The starting design is a 92-residue minibinder against a nuclear transport factor 2 family protein from Actinomycetes.

Target sequence: MTQKWTGQELEDAFRLHADTVTAAAESGDWEPFVRLFLPDATYIDPMVGTMRGHEQIRPWVTTTLGTFPGSAMRYPEAWHLVDTERGRIVCELRNVLRNPGDGSSFEENNITVLDYAGNGRFRCEKDVYDSATMIKLIESWGRRCYELGSLNEDELAWFATAYPHILERPSPSLPSNSESA

Starting binder sequence: KNLLILQLQFVIRMMRKAIAEPDADAEVAGFILGQFATVYNKNIDAVTDEDDLEEIEELVEEFEDLVPEHARKVEEVAREYRRNGGPPRRRR

Folding the sequences together gives this model.
Amino acid sequence: MTQKWTGQELEDAFRLHADTVTAAAESGDWEPFVRLFLPDATYIDPMVGTMRGHEQIRPWVTTTLGTFPGSAMRYPEAWHLVDTERGRIVCELRNVLRNPGDGSSFEENNITVLDYAGNGRFRCEKDVYDSATMIKLIESWGRRCYELGSLNEDELAWFATAYPHILERPSPSLPSNSESA
Amino acid sequence: KNLLILQLQFVIRMMRKAIAEPDADAEVAGFILGQFATVYNKNIDAVTDEDDLEEIEELVEEFEDLVPEHARKVEEVAREYRRNGGPPRRRR
């Protein structure tokens, strides 16, 4: 059975998805994002595999996107394409960590494929990224934040658990490309 | 049912998948360890149902069996660090 949506409806659906992610990342409330998916939707993630329905998607979202380091990330669009023949949207999202305090940039991109279901809802999201690359980004950013003293108590505790090596006594700090003055 | 139980079950699922990969990256395991510790520590004090607490204890044991001994030591150091090395300090 072929579903037909206009290019404009797919563009509007992509915008809704992007705006929902932006709002959730800013507020910390990811329930509106979960509700973008049909009750029987699938979500495919490289670290977990396939999740089916809200009962599996919600715990994943709240554990990863809703907690550090996911809570320190933003996901602006790099580009997107709509496929009216398949009712599908493909995008590249920038996974951007906050400025550590010296203006340096920390981001890695992923591909997201969305299967639209109509009425502002989605049947599937598939995220494509290399997990090791994303983790190396987090380590590099965490190390820079630590050197600058810009990690809060909870963030320090998280790194002490996950990657204690980034908290080891650093070499004496050099002002290479720090302060803007 | 209880959200913490569901979250810990998903973190365990992530760890099992990461371990099953032929070239599993220790850094991915570190991320997963961080997520387990974070959701547990932030939410355990709100759990009062005894059956839920028993199930959570079993999930903690299951997760610890998946993690190498040195990774458990890292988690213990992190908890001590939060208590002693960052604010708040010592047993206030």
């Amino acid at each position: 059975m072929t579903q037909k949506w206009t290019g404009q409806e797919l563009e509007d659906a992509f915008r809704l998805h992007a705006d929902t992610v932006t709002a959730a990342a800013e507020s910390g409330d990811w329930e509106p994002f979960v509700r973008l998916f049909l009750p029987d939707a699938t979500y495919i993630d490289p670290m977990v595999g396939t999740m089916r329905g809200h009962e599996q998607i919600r715990p994943w979202v709240t554990t990863t996107l809703g907690t550090f380091p996911g809570s320190a990330m933003r996901y602006p669009e790099a580009w997107h394409l709509v496929d009216t023949e398949r009712g599908r949207i493909v995008c590249e999202l920038r996974n951007v960590l906050r400025n550590p305090g010296d203006g340096s940039s920390f981001e890695e991109n992923n591909i997201t494929v969305l299967d639209y279901a109509g009425n502002g809802r989605f049947r599937c999201e598939k995220d494509v990224y290399d997990s090791a690359t994303m983790i190396k980004l987090i380590e590099s950013w965490g190390r820079r934040c630590y050197e600058l003293g810009s990690l809060n108590e909870d963030e320090l505790a998280w790194f002490a658990t996950a990657y204690p090596h980034i908290l080891e006594r650093p070499s004496p700090s050099l002002p290479s490309n720090s302060e803007s003055a | 049912k209880n959200l913490l139980i569901l979250q810990l079950q998903f973190v365990i699922r992530m760890m099992r998948k990461a371990i099953a990969e032929p070239d599993a990256d220790a850094e991915v395991a570190g991320f997963i360890l961080g997520q387990f510790a974070t959701v547990y520590n932030k939410n355990i004090d709100a759990v009062t149902d005894e059956d839920d607490l028993e199930e959570i204890e079993e999930l903690v044991e299951e997760f610890e069996d998946l993690v190498p001994e040195h990774a458990r030591k890292v988690e213990e150091v992190a908890r001590e660090y939060r208590r002693n090395g960052g604010p708040p300090r010592r047993r206030r």

All structures and binding changes described here are computational predictions, not experimental observations.

Two binder helices form most of the interface. On helix 1, F10 and M14 cover a largely nonpolar patch around target V48, M51, P59 and W60, while Q7, R13 and K17 supply hydrogen bonds. On helix 2, F31 sits among target M47, P69, I135 and W158, and Q35 hydrogen-bonds nearby. In the connecting loop, D25 and E27 form salt bridges with target K136.

## Step 1: A78Q

What does A78Q do on binder helix 3?

Prediction: The substitution is predicted to be neutral. Alanine only grazes target T161, and the longer, polar glutamine finds no lasting partner. The starting design remains the running best.

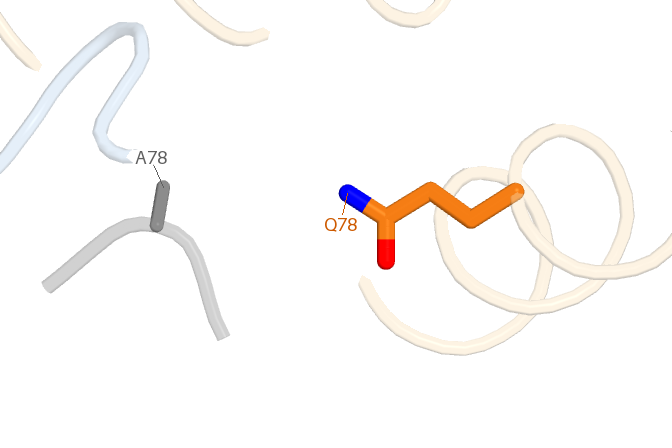
A78Q, with the old binder overlaid on the new pose, shows the old side chain in gray and the new in orange; target residues, blue in close-ups, are too distant to appear here. Dashes in these pictures mark polar contacts in a single prediction; the discussion ignores those that don't recur across predictions.

## Step 2: F31I

How does F31I on helix 2 affect binding?

Prediction: Predicted affinity falls sharply, and F31 stays. The phenyl ring lies against target M47, P69, I135 and W158, whereas the isoleucine variant cannot be placed reliably. A shorter, branched side chain probably cannot fill the space that a broad, flat ring occupies.

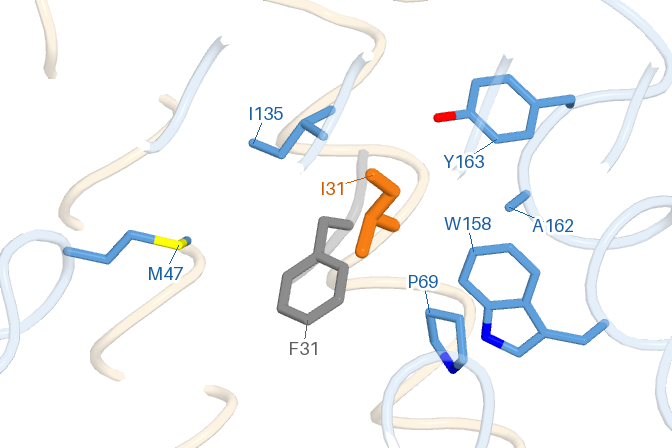
F31I is shown with target M47, P69, I135 and W158.

## Step 3: F31Y

What about F31Y at the same position?

Prediction: Predicted binding is improved, making this the running best. Tyrosine keeps the ring's nonpolar neighbors and the backbone hydrogen bond to target Y163. That fits a preference for an aromatic residue, although the unchanged contacts do not explain why the hydroxyl helps.

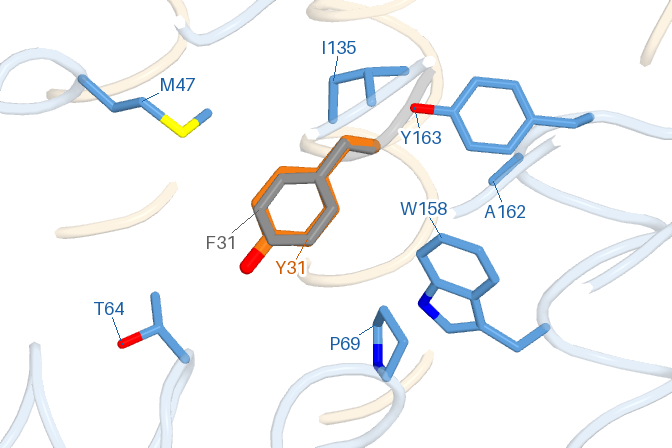
F31Y appears among target M47, P69, I135, W158 and Y163.

## Step 4: Q35I

What follows from Q35I, one turn along helix 2?

Prediction: Predicted binding is about the same, so Q35 is retained. Glutamine hydrogen-bonds to target W158 and the backbone of T63 and F68; isoleucine only brushes this area. Elsewhere, binder Q7 and Y31 gain packing against target T63 and I138, respectively, and the binder's G34 backbone bonds to target W158, while binder E27 leaves target I135. The gains may offset the losses.

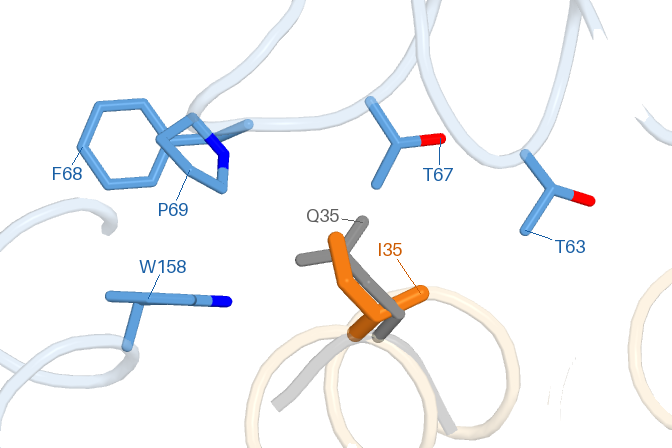
Q35I is drawn beside target T63, T67, F68, P69 and W158.

## Step 5: F10I

How does the design respond to F10I on helix 1?

Prediction: Predicted affinity rises, and F10I joins F31Y in the running best. Phenylalanine spreads across target V48, M51, Q56, P59 and W60, while isoleucine concentrates on P59 and W60. A compact hydrophobic group may seat the helix more comfortably, even though it reaches less of the target.

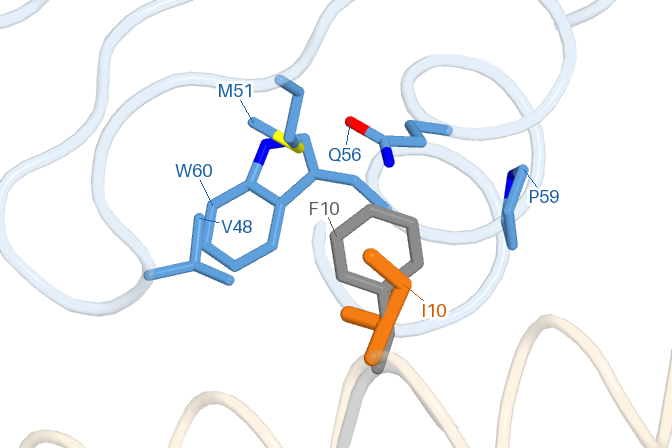
F10I is shown with target V48, M51, Q56, P59 and W60.

## Step 6: P87G

Does P87G, in a loop near the binder's C terminus, change anything?

Prediction: Computed affinity holds steady, and P87 stays. Glycine generally makes a backbone more flexible than proline does, but neither residue keeps contact with the target.

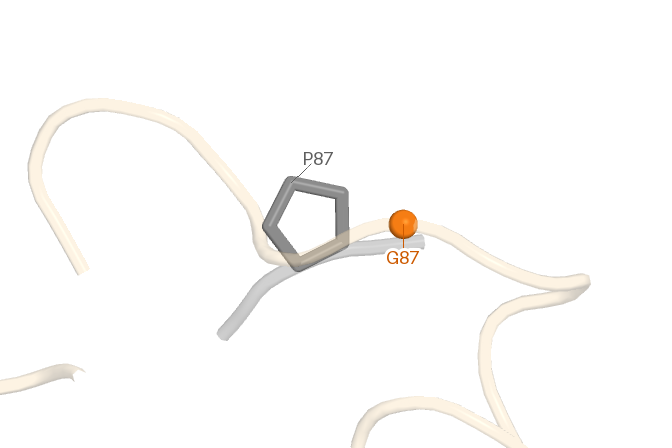
P87G is shown with no target residue near enough to draw.

## Step 7: L6Q

What is the effect of L6Q on helix 1?

Prediction: It is predicted to be neutral and is not carried forward. Leucine rests against target E55 and P59, and glutamine keeps only the P59 contact. Its methylene groups may be enough to cover the proline ring.

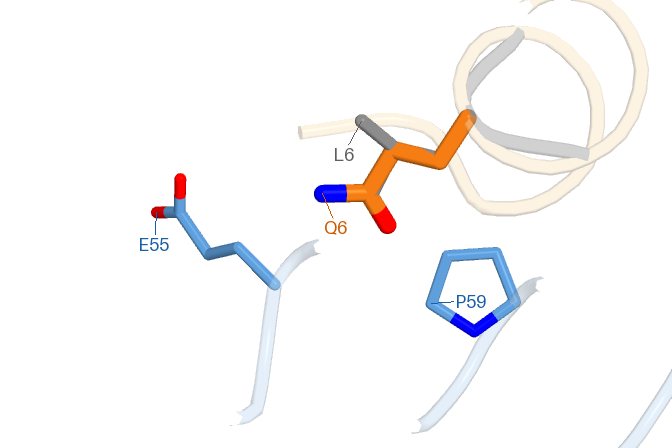
L6Q appears next to target E55 and P59.

## Step 8: K42E

What happens when K42E reverses a charge on helix 2?

Prediction: Predicted binding is essentially unchanged, so K42 remains. Neither side chain engages the target persistently, which probably explains why the sign of the charge matters little.

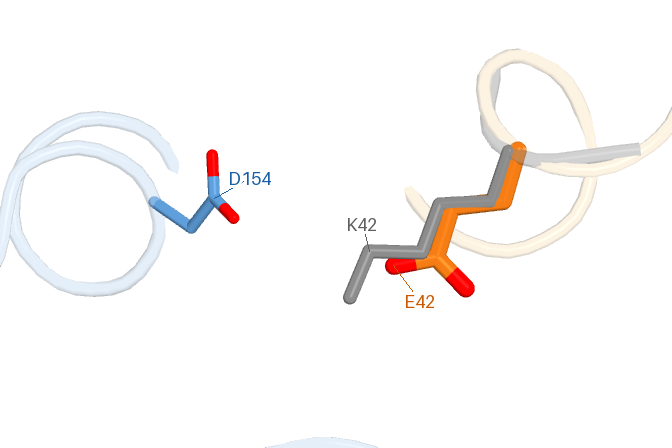
K42E is drawn with target D154.

## Step 9: K17F/E27K

How does K17F/E27K, on helix 1 and the following loop, fare?

Prediction: The calculation shows no clear preference, and neither substitution is kept. F17 gives up lysine's hydrogen bond to the target P46 backbone but adds M47 to its contacts with target V48 and G49. K27 replaces a like-charge approach to target E139 with a salt bridge, while binder Y31 loses target I135. These changes may cancel.

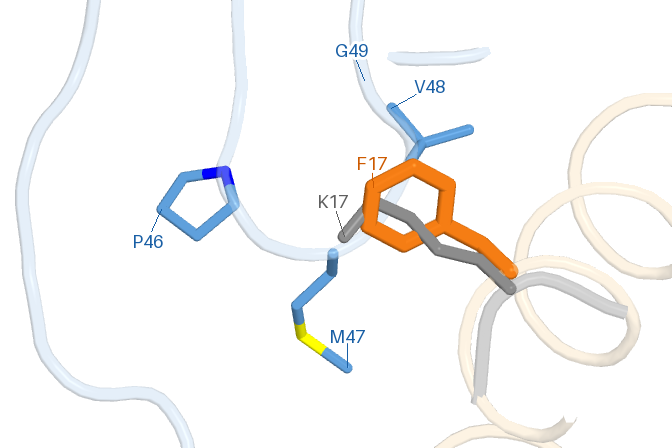
K17F is shown beside target P46, M47, V48 and G49.

## Step 10: E27N

What does removing a loop charge with E27N do?

Prediction: Predicted affinity barely moves, and E27 stays. Asparagine preserves the packing against target I135 and the backbone hydrogen bond to target Y163. It removes the negative charge near target E139, so that repulsion seems to cost little.

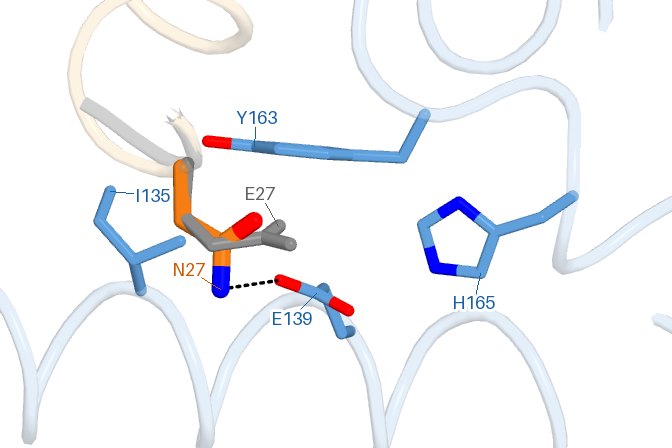
E27N appears with target I135, E139, Y163 and H165.

## Step 11: M14W/E27F

What comes of adding aromatic rings with M14W/E27F?

Prediction: The pair is predicted to be neutral and is set aside. On helix 1, methionine touches target M47 and V48, whereas tryptophan reaches M47, W60 and T64. In the loop, F27 packs against target E139 and Y163 instead of I135. Binder L3, I10 and Y31 gain contacts, but Y31 loses target M47 and its backbone bond to target Y163. The bulk appears to redistribute contacts without net benefit.

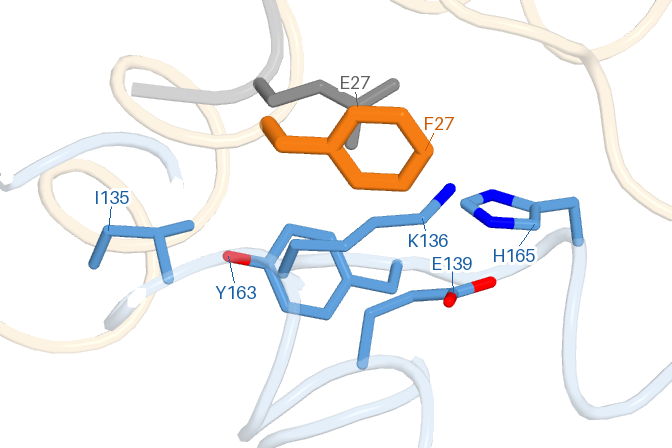
E27F is drawn among target I135, K136, E139 and Y163.

## Step 12: K17V

How does shortening a helix 1 side chain with K17V affect the design?

Prediction: Modelled affinity stays level, and K17 is retained. Valine still meets target V48 but loses target G49 and the hydrogen bond to the P46 backbone. As in step 9, that bond looks dispensable.

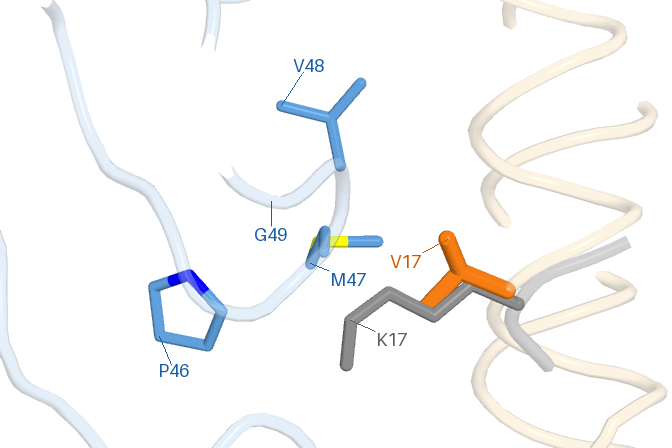
K17V is shown with target P46, M47, V48 and G49.

## Step 13: D25L/L33K

What results from D25L/L33K, in the loop and helix 2?

Prediction: The pair is favored by the calculation and enters the running best. D25 lightly touches target A132, while L25 skims target P46 and S131. K33 makes less contact with target T161 than leucine does, and binder K17 loses its bond to the target P46 backbone. These contacts do not explain the gain, and neither substitution can be credited alone.

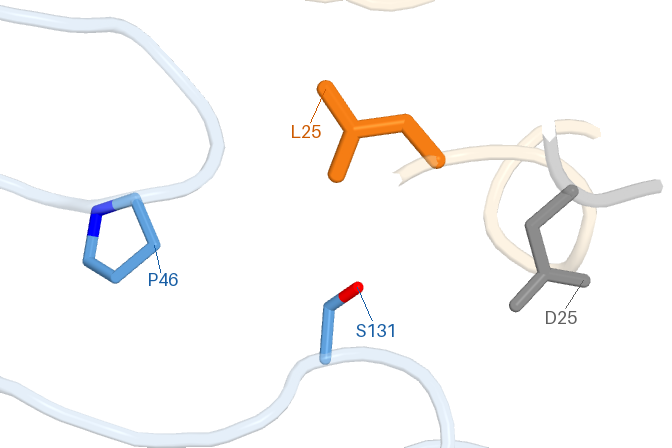
D25L appears with target P46 and S131, with the old binder overlaid on the new pose.

## Step 14: Y31F/I32F

What does Y31F/I32F do at adjacent positions on helix 2?

Prediction: Predicted binding is effectively unchanged, so Y31 and I32 stay. F31 keeps tyrosine's partners and adds target I138, while F32 meets target M47 more fully than isoleucine does. Contacts on helix 1 shift, and binder Q35 loses hydrogen bonds to target W158 and the T63 backbone. Given step 3, I32F may compensate for the missing hydroxyl, but it is not tested alone.

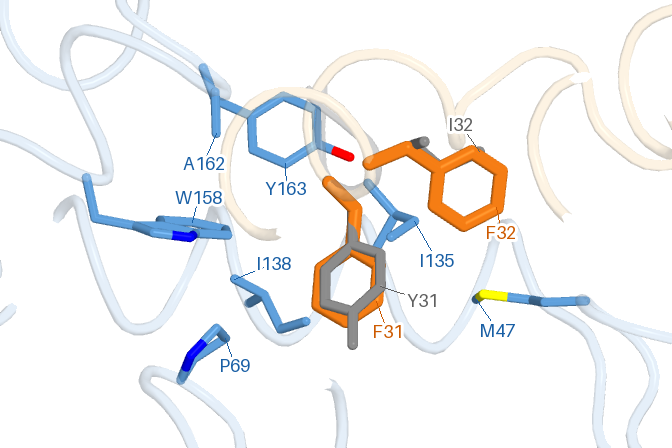
Y31F/I32F is shown among target M47, P69, I135, I138 and W158.

## Step 15: E27M

How does the loop respond to E27M?

Prediction: The substitution is neutral in the calculation and is not adopted. Methionine retains glutamate's contacts with target I135 and Y163 and also lies along A132 and K136. Extra nonpolar contact here seems to add little.

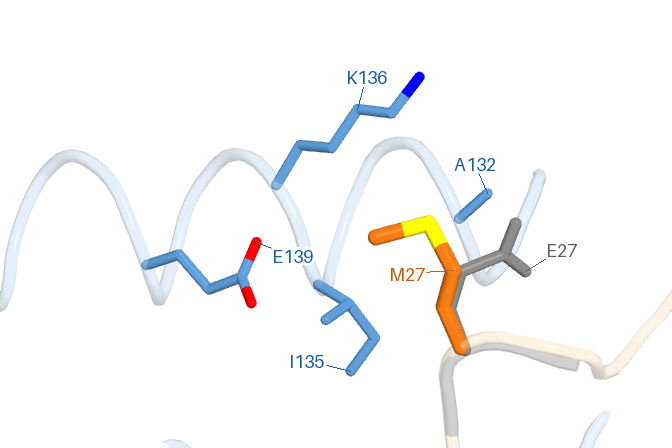
E27M is drawn beside target A132, I135, K136 and E139.

## Step 16: E27L/V39I

What is the effect of E27L/V39I?

Prediction: Predicted affinity is much the same, and the running best stands. Like methionine, L27 adds contacts with target A132 and K136. On helix 2, I39 extends valine's contact with target T63 to T67. Every residue tried at binder position 27 keeps the backbone bond to target Y163, which may explain that position's tolerance.

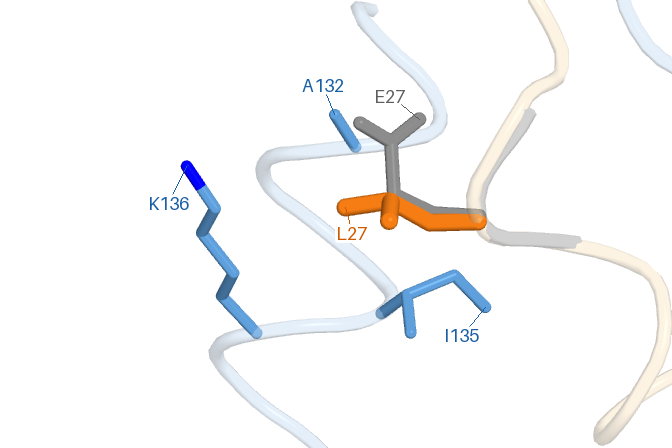
E27L appears with target A132, I135 and K136.

## Step 17: L6W/I10W

How does L6W/I10W on helix 1 fare?

Prediction: Predicted affinity decreases, and the pair is dropped. W6 adds target E55 to leucine's contact with P59. W10 gains target V48 and Q56, including a hydrogen bond to the Q56 backbone, but loses isoleucine's contact with target W60. Binder R13 also loses its bond to target Q56. Excess bulk at position 10 would agree with step 5, though W6 may share responsibility.

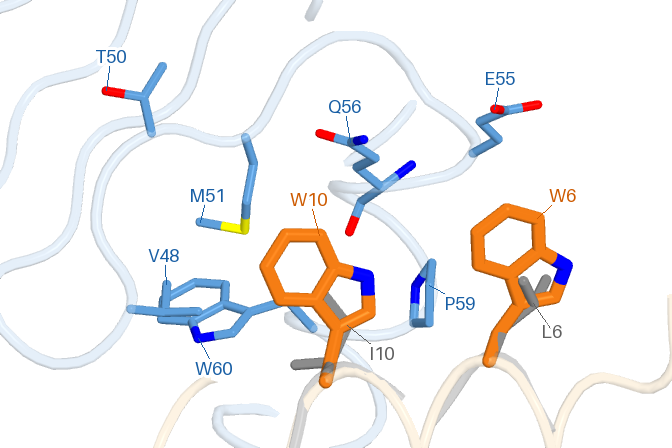
L6W/I10W is shown with target V48, M51, E55, Q56, P59 and W60.

## The best design

The best design overall carries F10I/D25L/F31Y/L33K. Its predicted binding is greatly improved over the start, and its interface is modelled with confidence.

Final binder sequence: KNLLILQLQIVIRMMRKAIAEPDALAEVAGYIKGQFATVYNKNIDAVTDEDDLEEIEELVEEFEDLVPEHARKVEEVAREYRRNGGPPRRRR

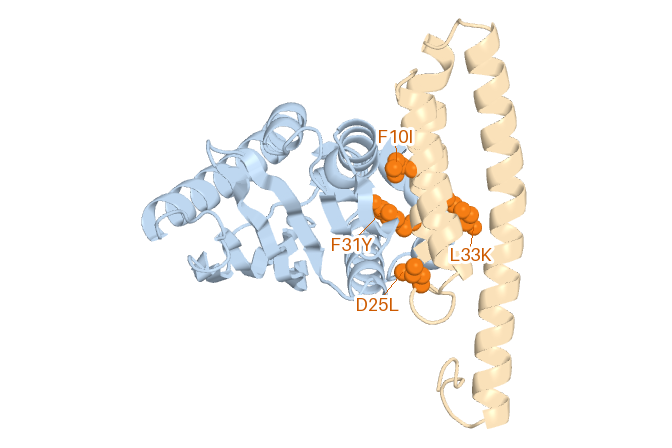
The whole final complex shows the target in pale blue and the binder in pale orange, with side chains that differ from the start as orange spheres.

## What does this target want from a binder?

The predictions favor two hydrophobic anchors of different shapes. Binder position 31 calls for an aromatic ring, preferably tyrosine, among target M47, P69, I135, W158 and Y163. Position 10 does best with compact isoleucine against target M51, P59 and W60.

Around these anchors, binder M14 and K17 cover target M47 and V48. Hydrogen bonds run from binder Q7 to target T62, from binder R13 to target Q56 and the V48 and T50 backbone, and from binder Q35 to target T63, T67, F68 and W158, although isoleucine is tolerated at position 35. Binder L25 and K33 are favored as a pair, for unclear reasons.

The calculations argue against replacing the ring at position 31 with isoleucine, and against placing tryptophans at positions 6 and 10 together. They suggest little gain from adjusting charge or adding packing at position 27, or from changing positions 42, 78 and 87, which have little or no contact with the target.